The target was the regulatory protein SoxS from Rhodobacterales.

Target sequence: MSMPRFLLPLVSLALILAEGPMRAQSLELVMVEQVGCSYCAAWHREIGPAYPKTDEGRAAPLRVMQLRDMPGELDLAQRARFTPTFLLISEGREIARLEGYPGADFFWPILAKMIEDASPATQSEAPGSGRGEDQ

Starting minibinder sequence: DEARRIRSFRQWLRMLRDNPESRDMSNLPQPDPAILRNVDRMSDDEILRAYEEFKREMYARNGMEPPQ

Predicted structure:
């Protein structure tokens, strides 16, 4: 007689506060380049076409900027001095960088590490490990 | 291609040599300091061997297969 079992539905109803289905894509990868930069051209040839199709590219969409026209509102650890320079930006703030382009074989693991450090909750299963699936 | 990989890697090694603060890449293999000091004296074959060794190390640490 003292068993109020009719209140169970309340808990299951409201409390799957999905931890923000919109928390994806808070990162940008800013590529700083300039006219005549042969290693920037190499990056665009070797990485650029695949970049938006990768886990890394979806996590940190590419934004290209010119060295001479860097916006003043980005919070950089230091100004960019090399082209290419890759800046991992979260909400306008630099959280990591790669200066120079060491080649495709090194770009991917370096970028994956930068993204992992920015998103500790996603560090478990190497992001980009499936990058070579496009045949 | 091989020549391009050698040029790109050599240029990157020079940048790291000339900019010590750019070397701080936590949790990634760093190029051997001796390689950085010697980059301008290394032949293309020596650069290629360093390239392939560094590639194997980076991919193995990430649990990935190196590209062919």
């Amino acid at each position: 007689m003292s068993m109020p079992r009719f209140l169970l539905p309340l808990v299951s109803l409201a409390l799957i506060l999905a931890e923000g289905p919109m928390r994806a894509q808070s990162l940008e990868l800013v590529m700083v380049e300039q006219v005549g930069c042969s290693y920037c051209a190499a990056w665009h040839r070797e990485i650029g076409p695949a970049y938006p199709k990768t886990d890394e590219g979806r996590a940190a969409p590419l934004r290209v900027m010119q060295l001479r026209d860097m916006p003043g509102e980005l919070d950089l650890a230091q100004r960019a001095r090399f082209t290419p320079t890759f800046l991992l930006i979260s909400e306008g703030r630099e959280i990591a960088r790669l200066e120079g382009y060491p080649g495709a074989d090194f770009f991917w693991p370096i970028l994956a590490k930068m993204i992992e450090d920015a998103s500790p909750a996603t560090q478990s299963e190497a992001p980009g490990s499936g990058r070579g699936e496009d045949q | 291609d091989e020549a391009r990989r050698i040029r790109s890697f050599r240029q990157w090694l020079r940048m790291l040599r000339d900019n010590p603060e750019s070397r701080d890449m936590s949790n990634l293999p760093q190029p051997d300091p001796a390689i950085l000091r010697n980059v301008d004296r290394m032949s293309d074959d020596e650069i290629l061997r360093a390239y392939e060794e560094f590639k194997r190390e980076m991919y193995a640490r990430n649990g990935m297969e190196p590209p062919q």

All structures and binding effects described here were predicted by computation, and none was measured.

The first candidate carried M15F, in helix 1 of the binder. Met15 had no assignable contacts, because the starting design could not be placed reliably on the target. Computed binding went up sharply, making this the best design so far. Phe15 lay against the target's Tyr39, Phe82, Glu99 and Gly100, where a rigid ring probably suited the aromatic neighbors better than flexible methionine.

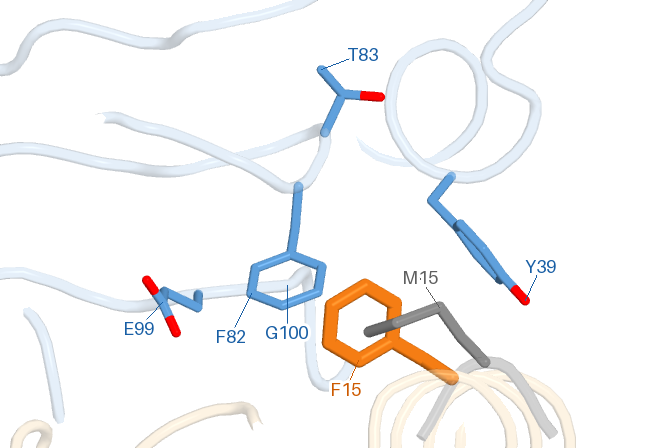
M15F near target Tyr39, Phe82, Glu99 and Gly100, with the old binder laid onto the new pose (old side chain gray, new one orange, target residues blue). Each close-up shows one of several predicted models, with close polar atoms joined by dashes; the text goes by what most predictions agree on, which may be fewer bonds.

The next candidate paired Q11L in helix 1 with S22A in helix 2. Gln11 had rested on target Tyr39, and Ser22 on target Phe82. The pair was predicted to be harmless but offered no gain, and it was not kept. Leu11 and Ala22 touched the same rings, suggesting that neither contact needed a polar group.

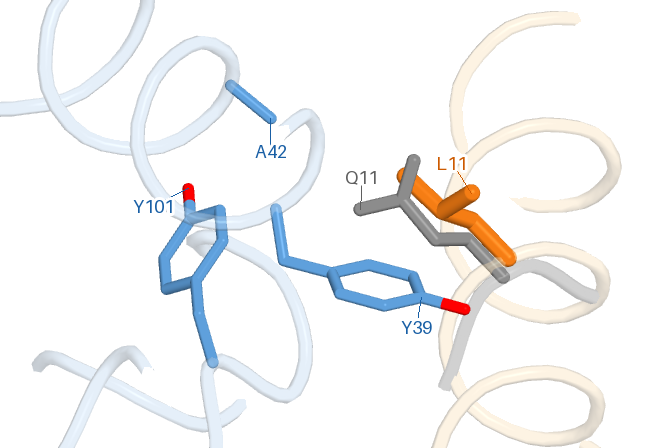
Q11L beside target Tyr39, Ala42 and Tyr101.

S22D and Y59I replaced the serine next to target Phe82 and a helix 4 tyrosine lying on target Pro109. Computed binding went down steeply, and the binder no longer had a dependable placement. A carboxylate near Phe82 and the target's acidic Glu99 may have been costly, as may the loss of a ring against proline.

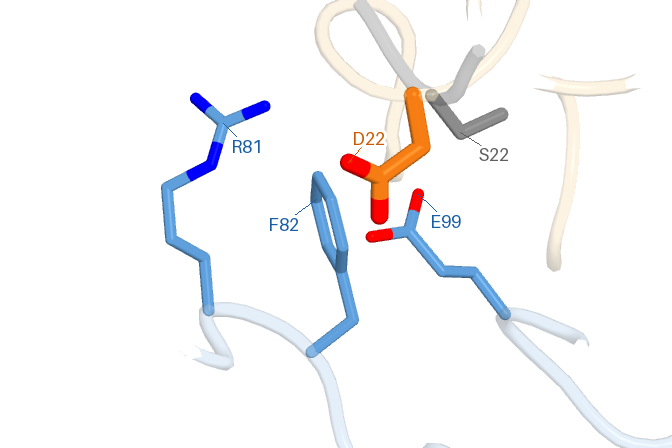
S22D laid onto the earlier design's pose, near target Arg81, Phe82 and Glu99.

W12M changed the helix 1 tryptophan that covered the target's Gly100, Tyr101 and Pro102. This single mutation was computed to be highly unfavorable. No trustworthy pose remained, probably because methionine, though hydrophobic, lacked the broad, flat face that the indole had presented to this loop.

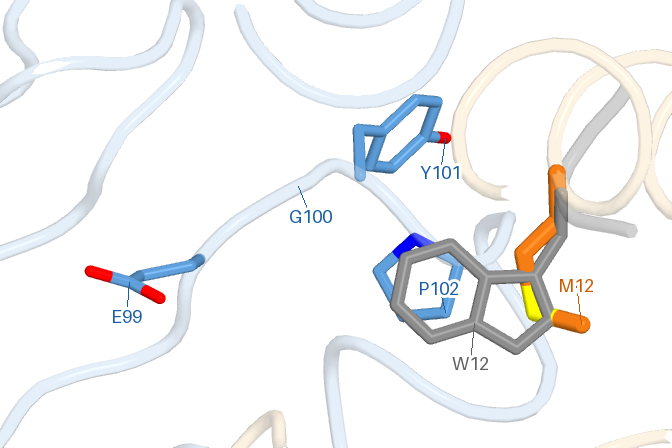
W12M at the target stretch from Glu99 to Pro102.

F54I exchanged a helix 4 ring that had leaned on target Phe106. The candidate came out far behind in the prediction, with its position on the target uncertain. Branched isoleucine presumably could not reproduce the contact between the rings, although it may also have disturbed the binder's own packing.

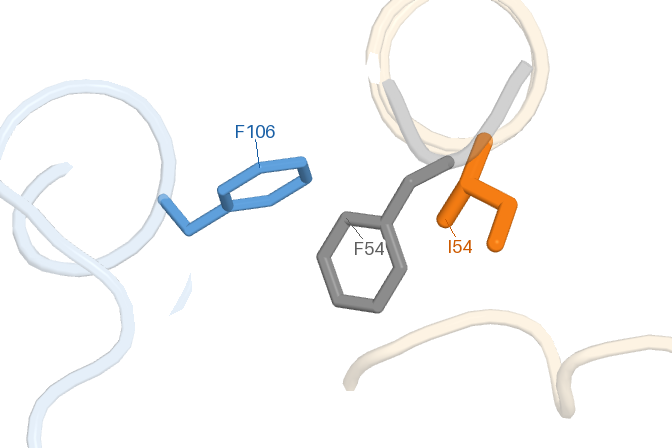
F54I next to target Phe106.

F15M restored methionine where Phe15 had met target Tyr39, Phe82, Glu99 and Gly100, while M64Y changed a loop residue that grazed target Pro109. Together they were predicted to be very harmful. The binder shifted, with Met15 touching only Phe82 and Tyr64 meeting Pro109 and target Ala112. Binder Trp12 and Ser22 gained hydrogen bonds to Glu99, but binder Leu28 left target Leu98, and binder Arg4 approached the like-charged target Arg45. Given the first candidate, losing the Phe15 ring was the likeliest cause.

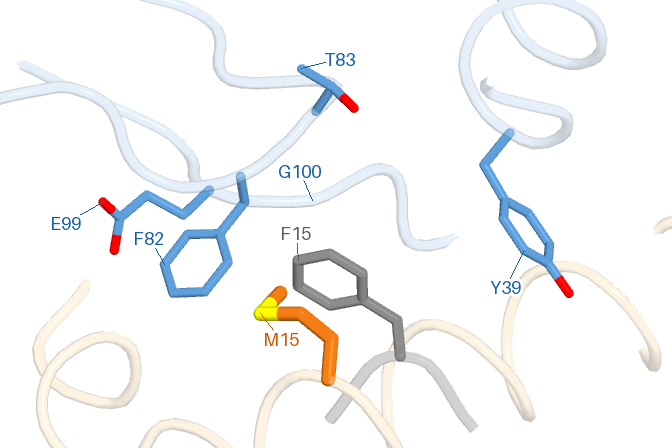
F15M among target Tyr39, Phe82, Glu99 and Gly100.

Another candidate combined F15T, at the same site between target Tyr39 and Phe82, with E21T and N62D. Glu21 in helix 2 had brushed target Arg81 and Phe82, and Asn62 in helix 4 had lain against target Lys113. Computed binding went far down, and no reliable contacts could be read. Threonine was probably too small to stand in for Phe15, though the other mutations may have contributed.

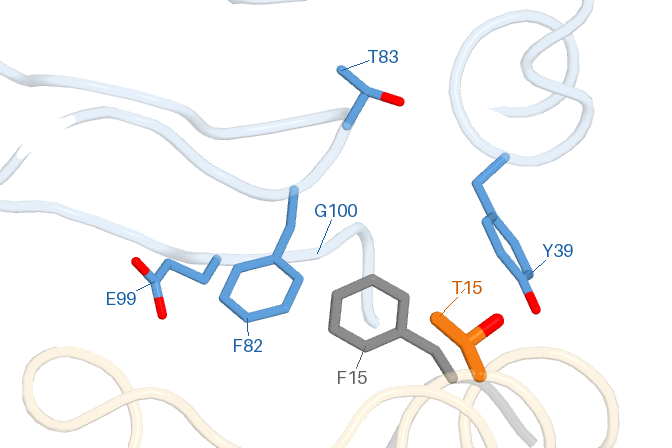
F15T laid onto the earlier design's pose, near target Tyr39, Phe82, Glu99 and Gly100.

W12T put a small polar residue in place of the tryptophan spanning target Gly100 to Pro102. It was computed to be strongly unfavorable, leaving the binder without a clear docking position. As with methionine, the missing ring surface was the likely reason.

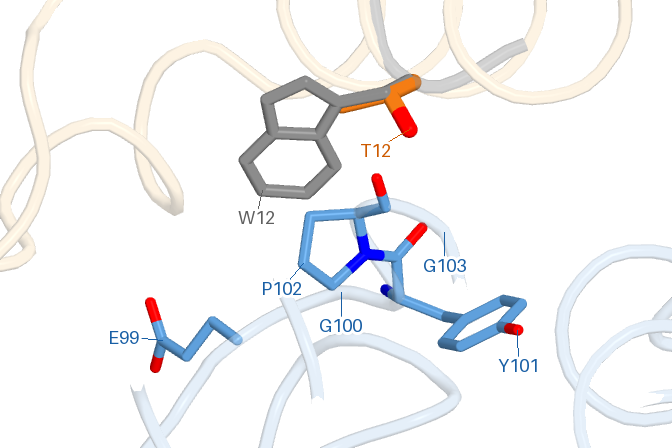
W12T laid onto the earlier design's pose, along target Glu99 to Gly103.

E21M, S26F and F54D came together. Glu21 had made slight contact with target Arg81 and Phe82, the loop residue Ser26 had skimmed target Arg97 and Ile110, and Phe54 had sat on target Phe106. This candidate finished far behind in the prediction and gave no credible pose. Since F54I alone had been damaging, a charge at position 54 could have been enough, and little could be learned about the other mutations.

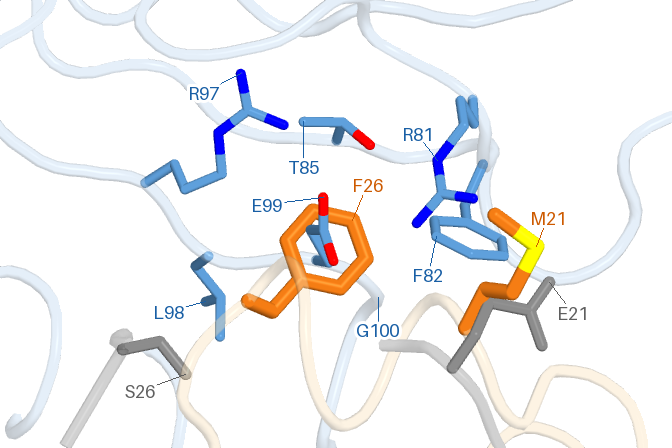
S26F and E21M laid onto the earlier design's pose, near target Arg81, Phe82 and Arg97 to Gly100.

K55Y, Y59M and N62Q all lay in helix 4, where the old residues had touched target Phe106, Pro109 and Lys113, respectively. The set was predicted to be very harmful, and the complex became poorly defined. Both candidates that removed Tyr59 had now fared badly, hinting that its ring mattered, but neither changed it alone.

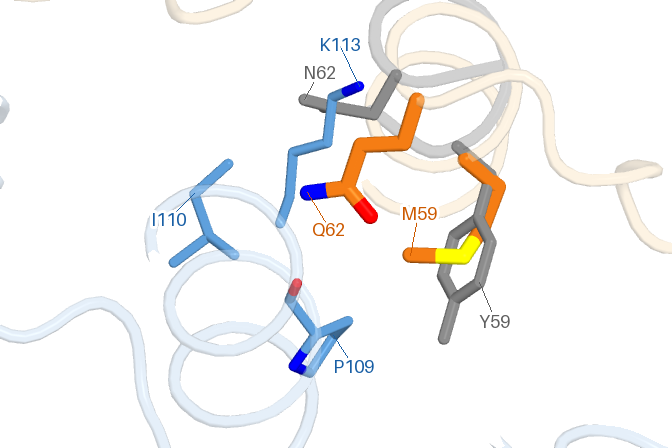
N62Q and Y59M laid onto the earlier design's pose, beside target Pro109, Ile110 and Lys113.

Q11V shortened the helix 1 side chain resting on target Tyr39. Computed binding went down. Val11 made no lasting contact with the target, and binder Phe15, Asn19 and Asn62 lost touch with target Glu99, Phe82 and Lys113, respectively. Leucine had been tolerated here, so valine's shorter reach or poorer fit in a helix seemed more to blame than its lack of polarity.

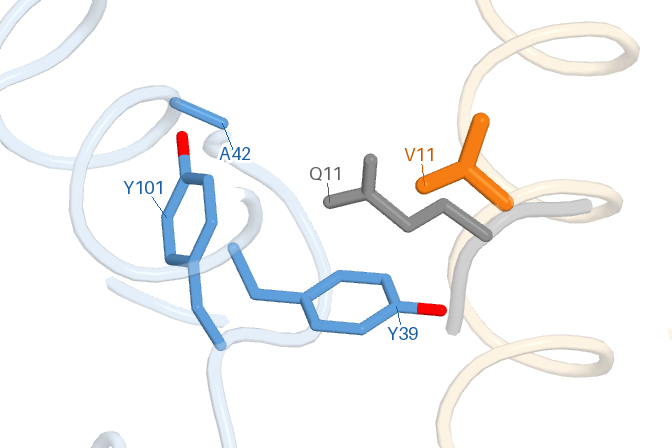
Q11V near target Tyr39, Ala42 and Tyr101.

W12T then appeared with N19V, removing both the indole over target Gly100 to Pro102 and a loop asparagine that lay on target Phe82. The pair came out behind in the prediction. In a shifted pose, Thr12 touched Pro102 and hydrogen-bonded to its backbone, while Val19 scarcely reached Phe82. That bond apparently did not make up for the lost ring. The contacts did not explain why the drop was milder than with W12T alone.

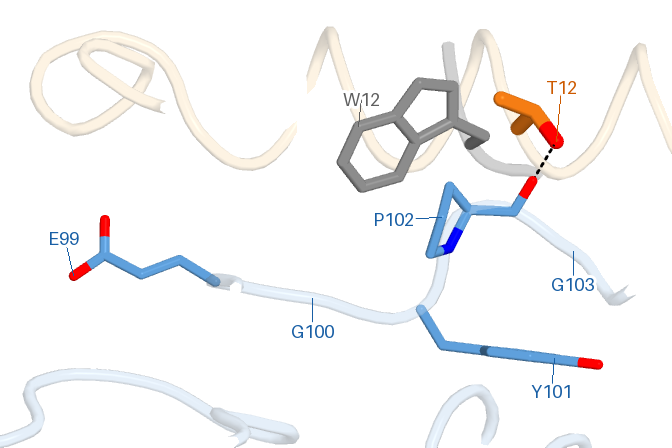
W12T beside target Glu99 to Gly103.

W12Y offered the same target loop a different ring, and M58F replaced a helix 4 methionine that touched target Phe106 and Pro109. The combination was computed to be highly unfavorable. Tyr12 held Tyr101 and Pro102 of the target but not Gly100, while Phe58 kept the old partners and added target Ile110. Binder Leu28 and Asn62 parted from target Leu98 and Lys113. Either reduced coverage of the loop or extra bulk at position 58 could have unsettled the fit.

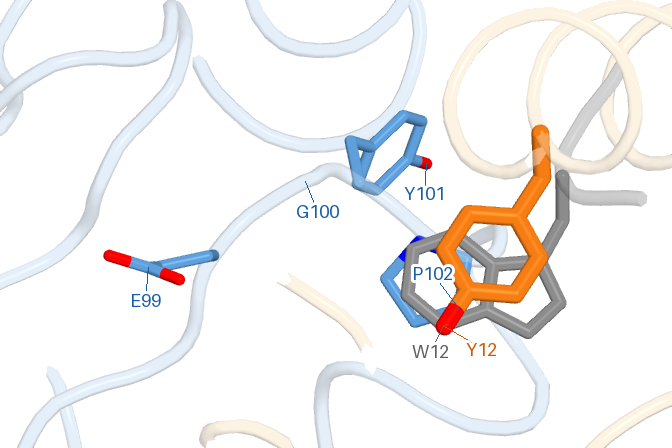
W12Y at target Glu99, Gly100, Tyr101 and Pro102.

N27L changed a loop asparagine that only just reached target Ile110, and K55R changed the helix 4 lysine on target Phe106. Computed binding went up, and both mutations joined M15F in the best design so far. Leu27 settled against Ile110 and target Lys113, while Arg55 stayed on Phe106. Added hydrophobic contact from leucine was a plausible explanation, although arginine's share could not be separated.

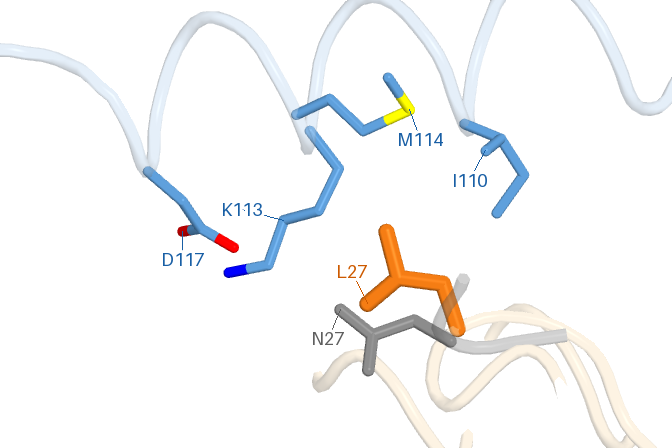
N27L near target Ile110, Lys113, Met114 and Asp117.

On that background, W12F and L27R replaced the tryptophan over target Gly100 to Pro102 and the leucine on target Ile110 and Lys113. They were predicted to be harmful. Phe12 retained tryptophan's partners, and Arg27 touched target Ile110 and Met114 and formed a salt bridge with target Asp117. Binder Arg5 and Phe15 picked up contacts with target Asp105 and Phe82, and binder Asp18 hydrogen-bonded to target Tyr39. These contacts did not account for the decline, which may have reflected the smaller ring or a charge on a hydrophobic patch.

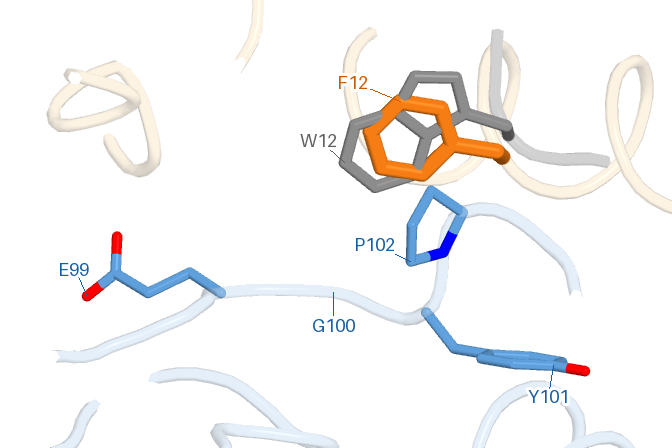
W12F against target Glu99 to Pro102.

S8Q and D18L in helix 1 were combined with S22A. Ser8 had lightly touched target Pro102 and Gly103, Asp18 had grazed target Tyr39, and Ser22 had rested on target Phe82. The candidate came out ahead in the prediction and became the best design so far. Gln8 lay against target Glu46 and Gly103, hydrogen-bonding to Glu46 and to the backbone of target Ala104. Leu18 leaned on Tyr39, and Ala22 remained on Phe82. Binder Met25 reached target Gln78, whereas binder Glu21 lost a salt bridge to target Arg81 and binder Leu27 left target Lys113. S22A had earlier been part of a neutral pair, so Gln8 and Leu18 were the likelier contributors, though neither was tested alone.

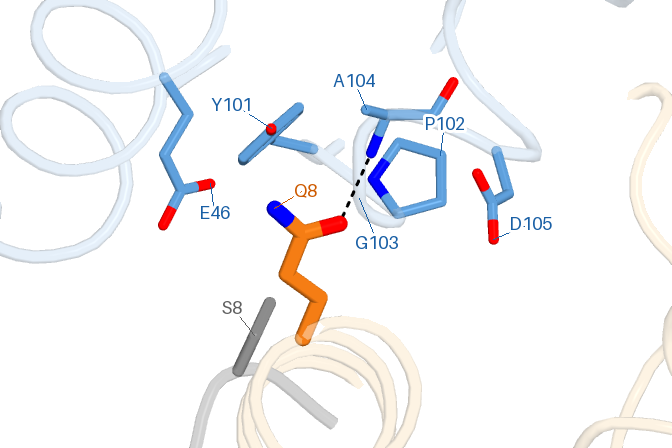
S8Q near target Glu46 and Tyr101 to Asp105.

Q11F, W12F and L27I altered the glutamine on target Tyr39, the tryptophan on target Gly100 to Pro102, and the leucine now on target Ile110 and Met114. Computed binding went down. Phe11 spread across target Ser38, Tyr39 and Ala42, but Phe12 missed Gly100 and Ile27 missed Met114. Binder Met25 and Met58 also lost contact with target Glu99 and Pro109. These losses probably outweighed anything that Phe11 added.

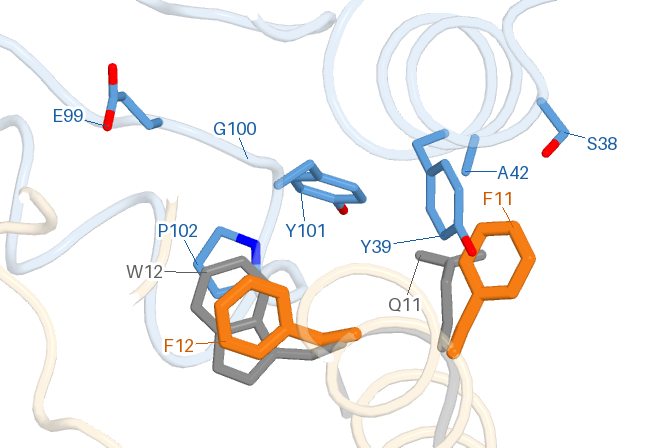
W12F and Q11F near target Ser38, Tyr39, Ala42 and Glu99 to Pro102.

The best design overall carried S8Q, M15F, D18L, S22A, N27L and K55R. It came out far ahead of the start in the prediction, with a confidently modelled interface.

Final sequence: DEARRIRQFRQWLRFLRLNPEARDMSLLPQPDPAILRNVDRMSDDEILRAYEEFRREMYARNGMEPPQ

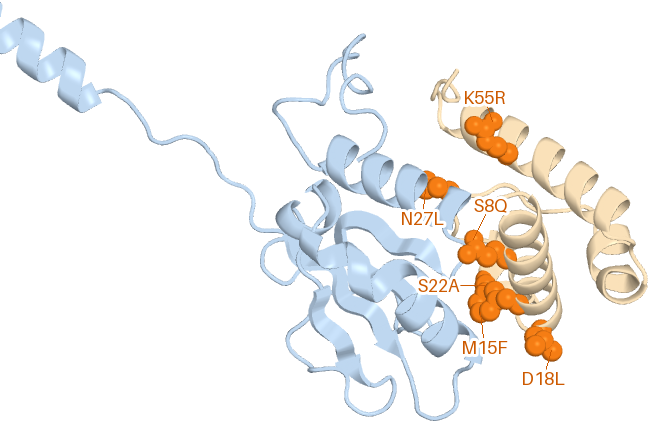
The whole final complex, with the target pale blue, the binder pale orange and side chains that differ from the start as orange spheres.

The predictions favored a binder anchored by aromatic side chains: Trp12 across the target's Gly100 to Pro102 loop, Phe15 against target Tyr39, Glu99 and Gly100, and Phe54 on target Phe106. Single mutations supported each of these. On less direct evidence, they favored Met58 and Tyr59 by target Pro109, Leu18 on target Tyr39, and Leu27 on target Ile110 and Met114. Binder position 11 accepted glutamine or leucine, both long enough to reach Tyr39, and position 22 suited small, uncharged serine or alanine. Polar contacts completed the modelled interface, with binder Arg7 and Gln8 meeting target Glu46, and binder Arg4 and Tyr51 meeting target Asp105. The predictions argued against smaller replacements for Trp12, nonaromatic residues at 15 or 54, and valine at 11, and more tentatively against aspartate at 22 or arginine at 27.